# A nanobody against an enterococcal glucose-family PTS IIA component

The target was the IIA component of a glucose-subfamily phosphotransferase system (PTS) from Enterococcus.

Target sequence: MTELFSVGSGRLVNLSEVEDEVFSQKMLGDGYGLLTDDTKLYSPVSGTVSMVYDTGHALGIQAEDGTEILIHVGIDTVELDRSVFDPKVRPGDKVDQKTVLTVVNWQRIQENGYDATVLVVSLGKQVARLASSEWISQGVPVVKVLP

Starting nanobody, numbered sequentially: QVQLVESGGGLVQPGGSLRLSCAASGSIPLVLYSGWYRQAPGKQRELVAHIIIGDITNYADSVKGRFTISRDNAKNTVYLQMNSLKPEDTAVYYCNEYREAGRGGYVLARMNRNSWGQGTQVTVSS

A model of the two together, with the target as the first chain:
């Protein structure tokens, strides 16, 4: 059973609170959001990198059970570029909760008025909440992916 | 803006098949979500099937095993293959997509709920 760990230390946000209907209506699946000041974001799961988007704002990871995990940094941030997002992994790389996926320049995101919520979504899946508090440390379990 | 055009509807006998097409205009950006919906007379529009990033599909219970959604990225088109059609499948079928736009050559397209197209009529007559 796949558990999703926090990609950084910060405040957990429910997907339903996000102001983007694709994410908030869970059209891609369920998961969690995170507001963090951490410049390094770590993998939420053990698996293999399936995709790194050209802009660097989003990555895909396939967990060992085949579950696809989308990590999307911010909302509407696809129009930013590699000066803001510095991915440290490539498709095919093996990762775990200690692996840095990307380095993010939060000041650039905030200065341009973007929503900086990091979205971690189990594609096509529902989740059960494991974490009980609003604040979470990097590497702590947040949700359990349901079959 | 991205425009979507539904086609492939028609009149068919019960048990027959149709393939609907949802063709998108413009460049080929990353598609997060593509969905087929239908609206029968006197009923609300309902989701029939969707395909999301990672080629993950989901179907309404009423069409599972009979309908198949698929995507051809080269043609920028999403299909709904409808087999074993029943009279209760009679409806106007609509497609909807969400795409990401970006400075890396991707385009985010969002369909406004008020911008549903004309759809394509499917009629299954006894």

All structures and binding outcomes here were predicted by computation, not measured.

## Trial 1: Glu100His

In the binder's CDR3, Glu100 hydrogen-bonded to target His57 and His72 and rested against the latter. With histidine in its place, computed binding went down sharply. No reliable pose emerged, but a carboxylate is a natural partner for histidines, and another imidazole probably could not substitute.

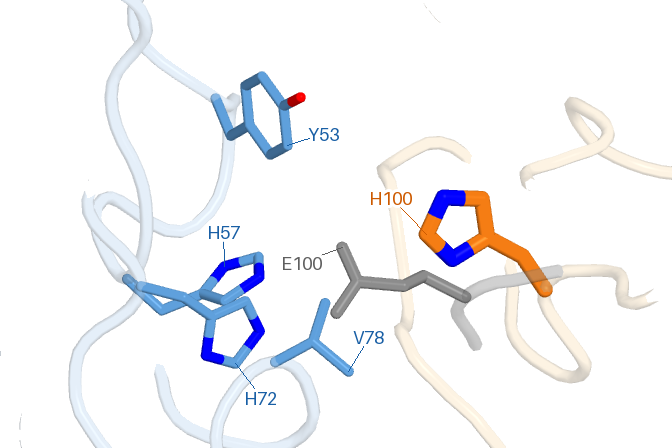
Glu100His near target His57 and His72, with the old side chain gray, the new one orange and target residues blue. Throughout, dashed lines are the polar contacts of just the one model drawn; the discussion ignores those that don't recur across predictions.

## Trial 2: Tyr33Ile

The starting design remained the baseline, with Tyr33 of CDR1 lying against target Met27. The isoleucine variant scored below it. Ile33 reached both Met27 and Leu28, while binder Ile53 traded target Tyr53 for Met51. A flat ring may suit the flexible methionine better than a branched chain does.

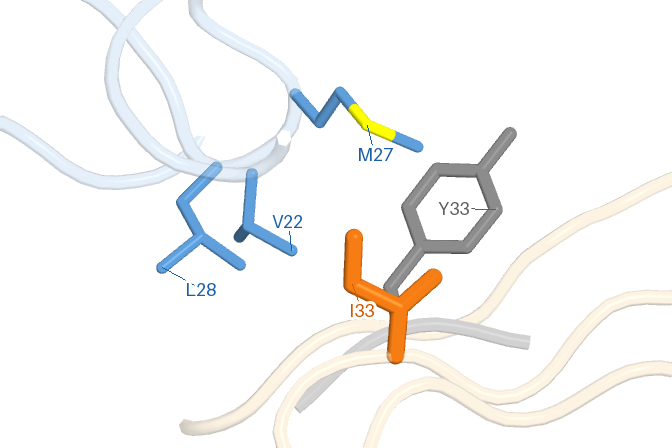
Tyr33Ile beside target Met27 and Leu28.

## Trial 3: Leu32Tyr

Leu32, also in CDR1, touched target Leu28. The predicted effect of tyrosine here was negative. The ring kept that contact and also met target His72, forming a hydrogen bond, but the pose shifted. The added bulk may have cost more than the bond returned.

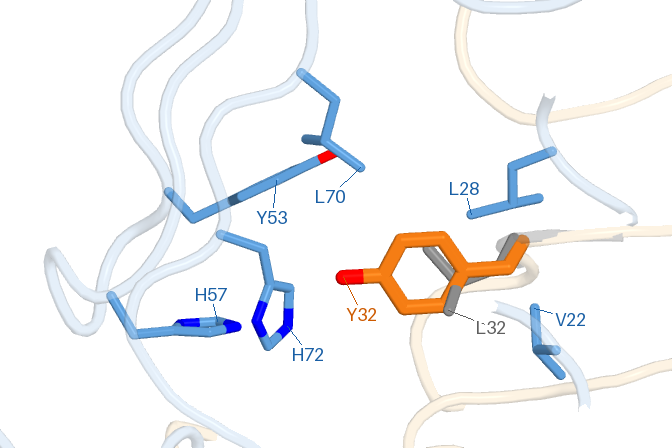
Leu32Tyr among target Leu28, Leu70 and His72.

## Trial 4: Tyr98Leu/Arg103Lys

In CDR3, Tyr98 hydrogen-bonded to Glu21 and packed against Glu21, Val22 and Met27 of the target, while Arg103 formed a salt bridge with target Glu79. The double variant scored far below the baseline and could not be placed reliably. Lysine retains the charge whereas leucine loses both ring and hydroxyl, making position 98 the likelier cause, though neither edit was isolated.

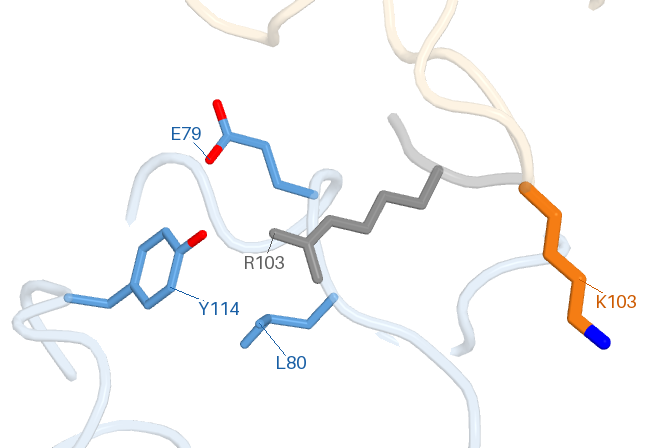
Arg103Lys near target Glu79 and Tyr114.

## Trial 5: Ile56Tyr/Ala101Val

Ile56 in CDR2 leaned on target Leu123, and Ala101 in CDR3 grazed target Val78. Together the edits were expected to reduce affinity greatly. Tyr56 kept Leu123, reached Glu68 and hydrogen-bonded to the backbone of Gly66, all on the target, while Val101 stayed marginal. These contacts do not explain the loss.

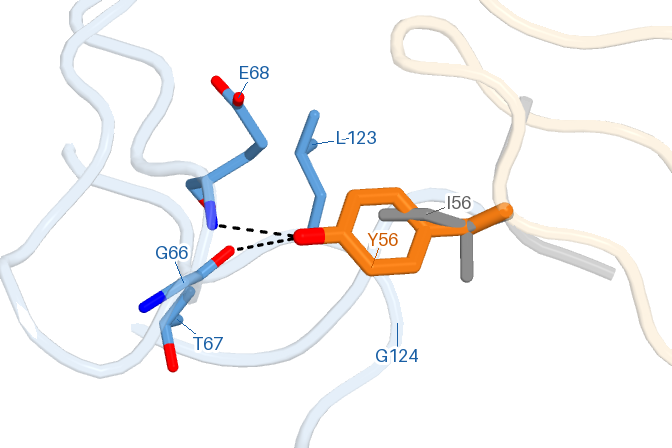
Ile56Tyr with target Gly66, Glu68 and Leu123.

## Trial 6: Ile52Gln/Glu100Leu

Ile52 of CDR2 sat against target Leu28 and Leu123, and Glu100 engaged the target's histidine pair. Computed binding went down steeply, leaving no trustworthy pose. A polar amide now faced leucines and a hydrocarbon replaced a hydrogen-bond acceptor, so either mismatch could have been responsible.

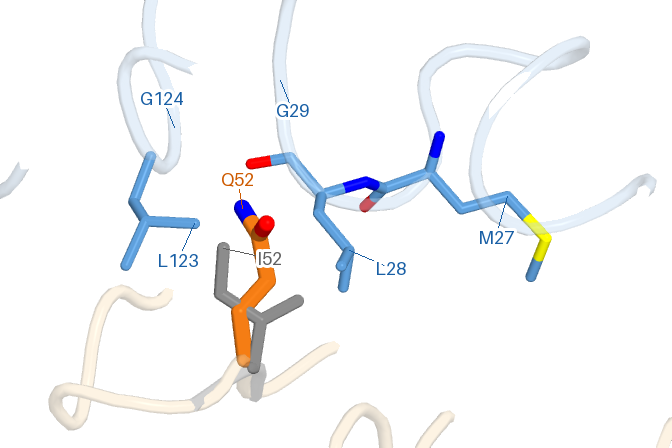
Ile52Gln, laid onto the earlier pose, near target Leu28 and Leu123.

## Trial 7: Arg103Gly/Gly104Pro

Binder Arg103 paired with target Glu79, while its CDR3 neighbor Gly104 had no lasting contact. The predicted effect was positive, and this variant became the baseline.

Both new residues only brushed Glu79, but the pose shifted and contacts appeared elsewhere. Binder Leu32 reached target Val22, Tyr106 settled against Glu79, and Arg110 hydrogen-bonded to the backbone of target Glu19. Glycine followed by proline may have favored a loop shape worth more than the exposed salt bridge, although the credit belongs to the pair.

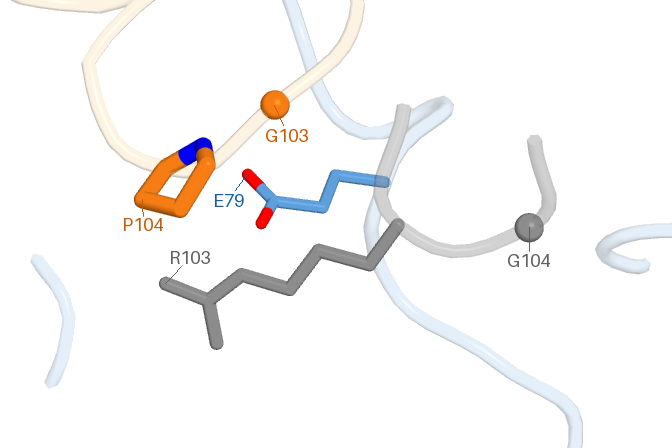
Arg103Gly/Gly104Pro near target Glu79, with the old binder laid onto the new pose.

## Trial 8: Gly105Glu/Val107Gly

Neither of these CDR3 residues touched the target consistently. The variant scored about level with the baseline and was not kept. Glu105 found no partner, Gly107 skimmed target Glu79, and binder Tyr106 lost its contact there. This stretch apparently contributed little through its side chains.

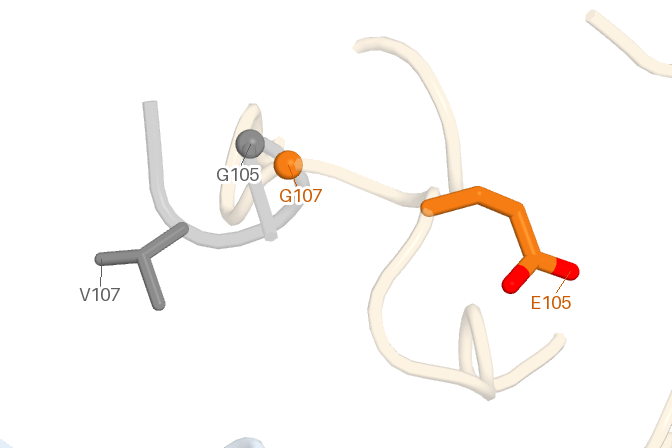
Gly105Glu/Val107Gly, with the old binder laid onto the new pose and no target residue close enough to draw.

## Trial 9: Arg113Phe

In the baseline, Arg113 near the end of CDR3 formed salt bridges with target Asp20 and Asp76. Phenylalanine was expected to reduce affinity. Its ring turned to target Met27 and the pose moved, separating binder Tyr98 from Glu21 and binder Leu32 from Val22. Hydrophobic packing seemed a poor exchange for charge pairing.

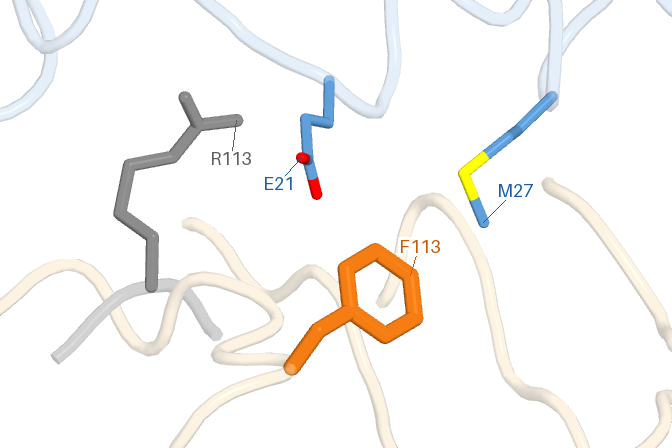
Arg113Phe near target Glu21 and Met27, with the old binder laid onto the new pose.

## Trial 10: Tyr98Ser/Pro104Glu

Binder Tyr98 spanned target Glu21, Val22 and Met27, while Pro104 lay at the fringe of Glu79. The predicted effect was strongly negative. Ser98 retained only Val22, Glu104 made no stable contact, and the shifted binder lost the bridge from Arg113 to target Asp20. Serine was probably too short to stand in for tyrosine, and removing the proline may also have loosened the loop.

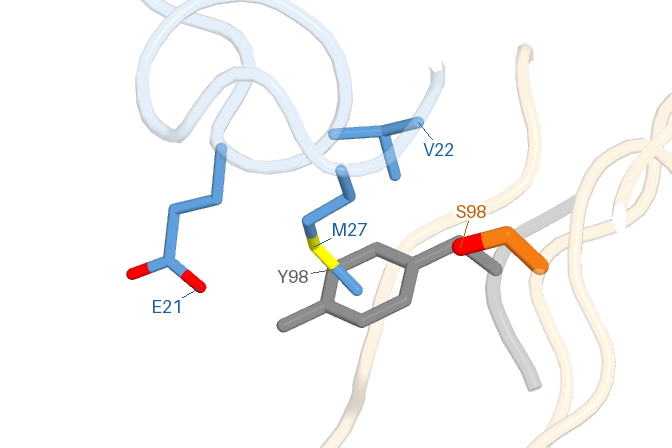
Tyr98Ser facing target Glu21, Val22 and Met27.

## Trial 11: Ile53Thr/Ile56Phe

Both CDR2 isoleucines touched target Leu123, and Ile53 also met target Tyr53. This variant scored well below the baseline, a large loss. Thr53 hydrogen-bonded to the tyrosine but gave up its packing, Phe56 lay on Leu123 and Gly124, and the pose moved. The patch may prefer compact aliphatic groups, as both variants with a ring at position 56 fared badly, though each carried another edit.

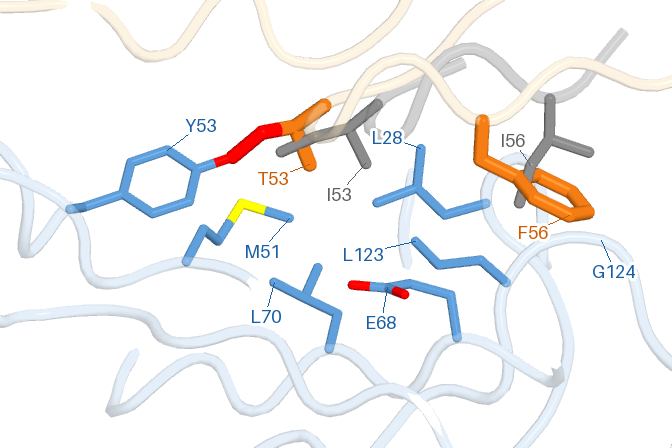
Ile53Thr/Ile56Phe with target Tyr53, Leu123 and Gly124.

## Trial 12: Arg113Trp

Tryptophan replaced the binder arginine that bridged target Asp20 and Asp76. Computed binding went down. Trp113 packed against target Met27 and hydrogen-bonded to Glu21, while binder Tyr98 switched from Glu21 to Asp20 in a shifted pose. As with phenylalanine, the new contacts apparently did not make up for the missing charge.

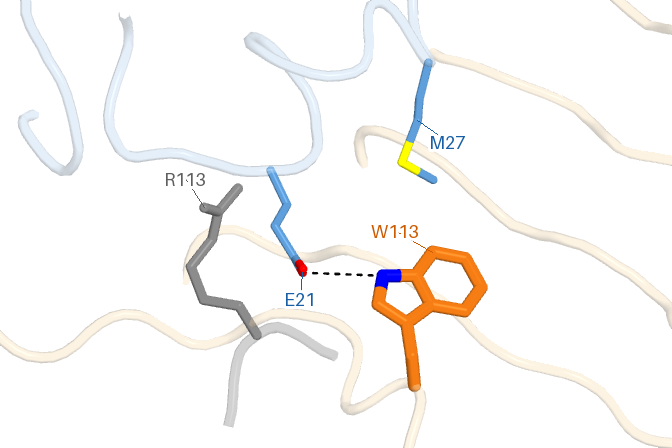
Arg113Trp near target Glu21 and Met27, with the old binder laid onto the new pose.

## Trial 13: Tyr98Asp

This edit changed only binder Tyr98, the partner of target Glu21, Val22 and Met27. Its predicted effect was negative. Asp98 kept just Val22, and the pose shifted, with binder Met111 moving onto Met27. Like serine and leucine, aspartate lacks tyrosine's combination of broad ring and distant hydroxyl, and its charge may also have been unwelcome near Glu21.

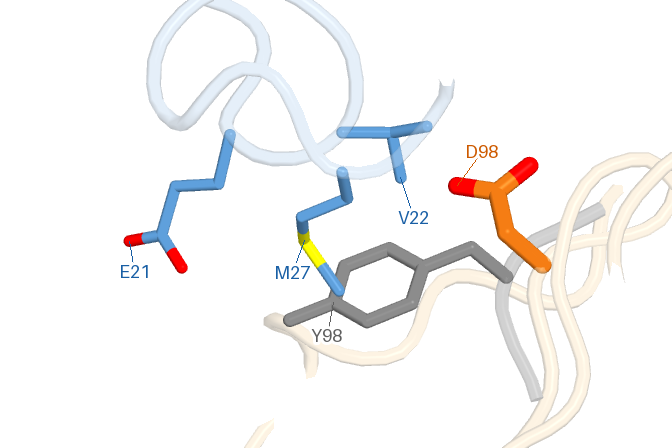
Tyr98Asp facing target Glu21, Val22 and Met27.

## Trial 14: Ile52Trp

Binder Ile52 contacted target Leu28 and Leu123. Tryptophan was expected to reduce affinity severely, and no dependable pose was found. The indole was probably too large for the space. Together with the glutamine variant, this suggested that both size and nonpolar character mattered here.

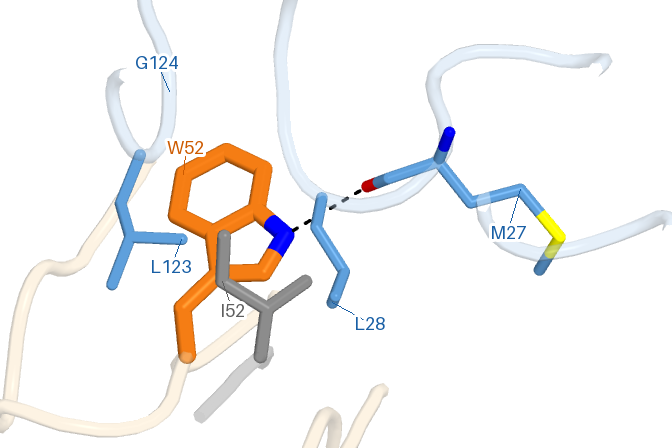
Ile52Trp beside target Leu28 and Leu123.

## Trial 15: Ile53Tyr/Pro104Ala

Binder Ile53 rested on target Tyr53 and Leu123, and Pro104 barely reached target Glu79. The variant scored below the baseline. The new tyrosine kept Leu123 but exchanged target Tyr53 for Met51, and Ala104 had no regular partner. The binder shifted, pulling Tyr98 off target Glu21. Either the larger side chain or the loss of proline could have disturbed the fit.

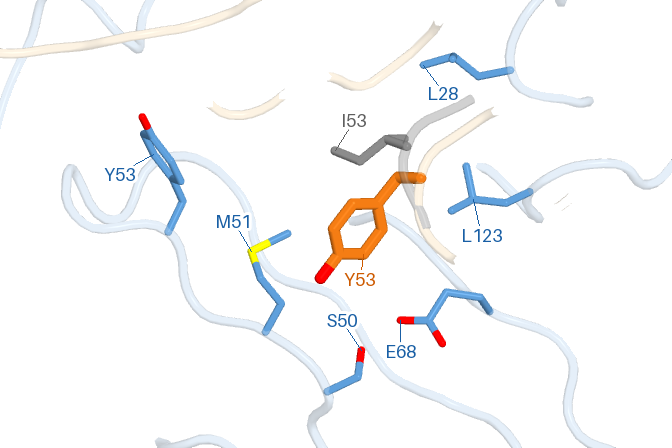
Ile53Tyr with target Met51, Tyr53 and Leu123.

## Trial 16: Tyr33Ile/Arg113Tyr

Binder Tyr33 covered target Met27, and Arg113 held target Asp20 and Asp76. Computed binding went down with both replaced. Ile33 again touched Met27 and Leu28, Tyr113 found no steady partner, and binder Ile52 left target Leu123 as the pose moved. Both edits plausibly contributed, given the earlier results for isoleucine at 33 and aromatic residues at 113.

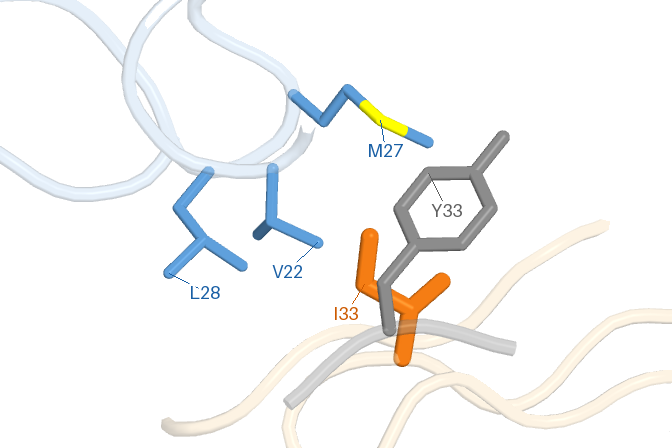
Tyr33Ile near target Val22, Met27 and Leu28.

## Trial 17: Leu32Thr

In the baseline, binder Leu32 nestled against target Val22 and Leu28. The predicted effect of threonine was negative. The smaller, more polar residue lost Val22 and scarcely reached Leu28. Since tyrosine had also been unfavorable, the site appeared to want a medium-sized hydrophobic group.

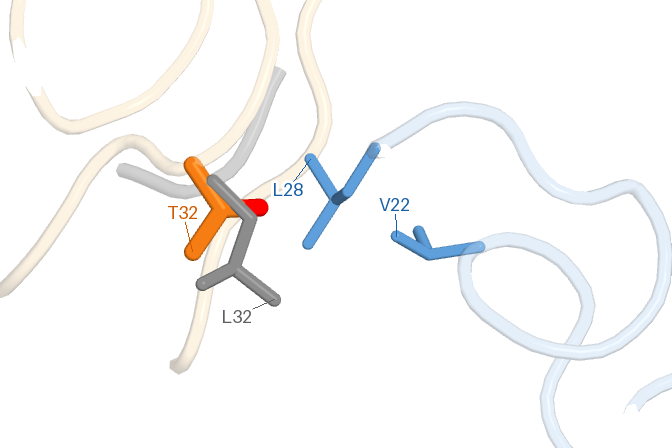
Leu32Thr beside target Val22 and Leu28.

## Trial 18: Arg113Lys

Here lysine replaced the binder arginine paired with target Asp20 and Asp76. Computed binding went up, and the edit was kept. Lys113 preserved the salt bridges, while binder Pro29 gained target Val78 and Leu32 gained target Phe23, although Tyr106 left Glu79. Unlike the aromatic residues, lysine supplied the positive charge, and its slimmer tip may have let CDR1 settle closer.

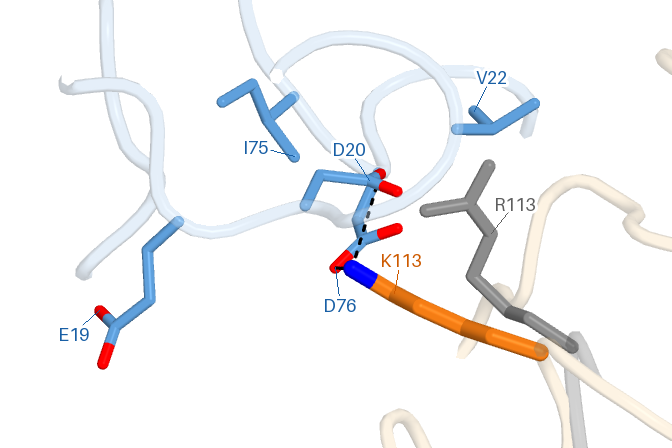
Arg113Lys with target Asp20 and Asp76.

## What the target wants from a binder

The best design carried Arg103Gly/Gly104Pro/Arg113Lys. It scored far above the starting nanobody, and its interface was predicted with confidence.

Final sequence: QVQLVESGGGLVQPGGSLRLSCAASGSIPLVLYSGWYRQAPGKQRELVAHIIIGDITNYADSVKGRFTISRDNAKNTVYLQMNSLKPEDTAVYYCNEYREAGGPGYVLARMNKNSWGQGTQVTVSS

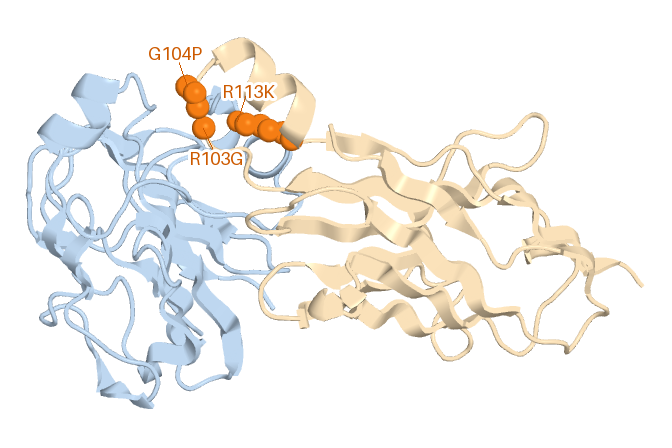
The final complex, with the target pale blue, the binder pale orange and side chains that differ from the start as orange spheres.

The predictions favored a hydrophobic center built from moderately sized aliphatic side chains. In CDR1, Leu32 fitted against target Val22, Phe23 and Leu28, with Tyr33 on Met27. In CDR2, Ile52 met target Leu28 and Leu123, while Ile53 and Ile56 also packed on Leu123, though those two were only changed alongside other edits. Binder Pro29 and Leu30 touched target Val78 and Tyr53, respectively, but were never varied.

Around that center, the predictions favored matched polar partners from CDR3: tyrosine at 98 for target Glu21, Val22 and Met27, glutamate at 100 for His57 and His72, and a positive charge at 113, preferably lysine, for Asp20 and Asp76. At 103 and 104, glycine and proline were preferred to the original pair, with the Gly103 backbone hydrogen-bonding to target Glu79 in the final model. Positions 105 and 107 appeared tolerant.

The predictions argued against bulky rings at 32 and 52, and possibly at 53 and 56. They also disfavored small or polar replacements in the hydrophobic center, loss of the ring at 33 or 98, and removal of the charge at 100 or 113. An added hydrogen bond was no guarantee of better computed binding, since several came with a shifted pose and a poorer result.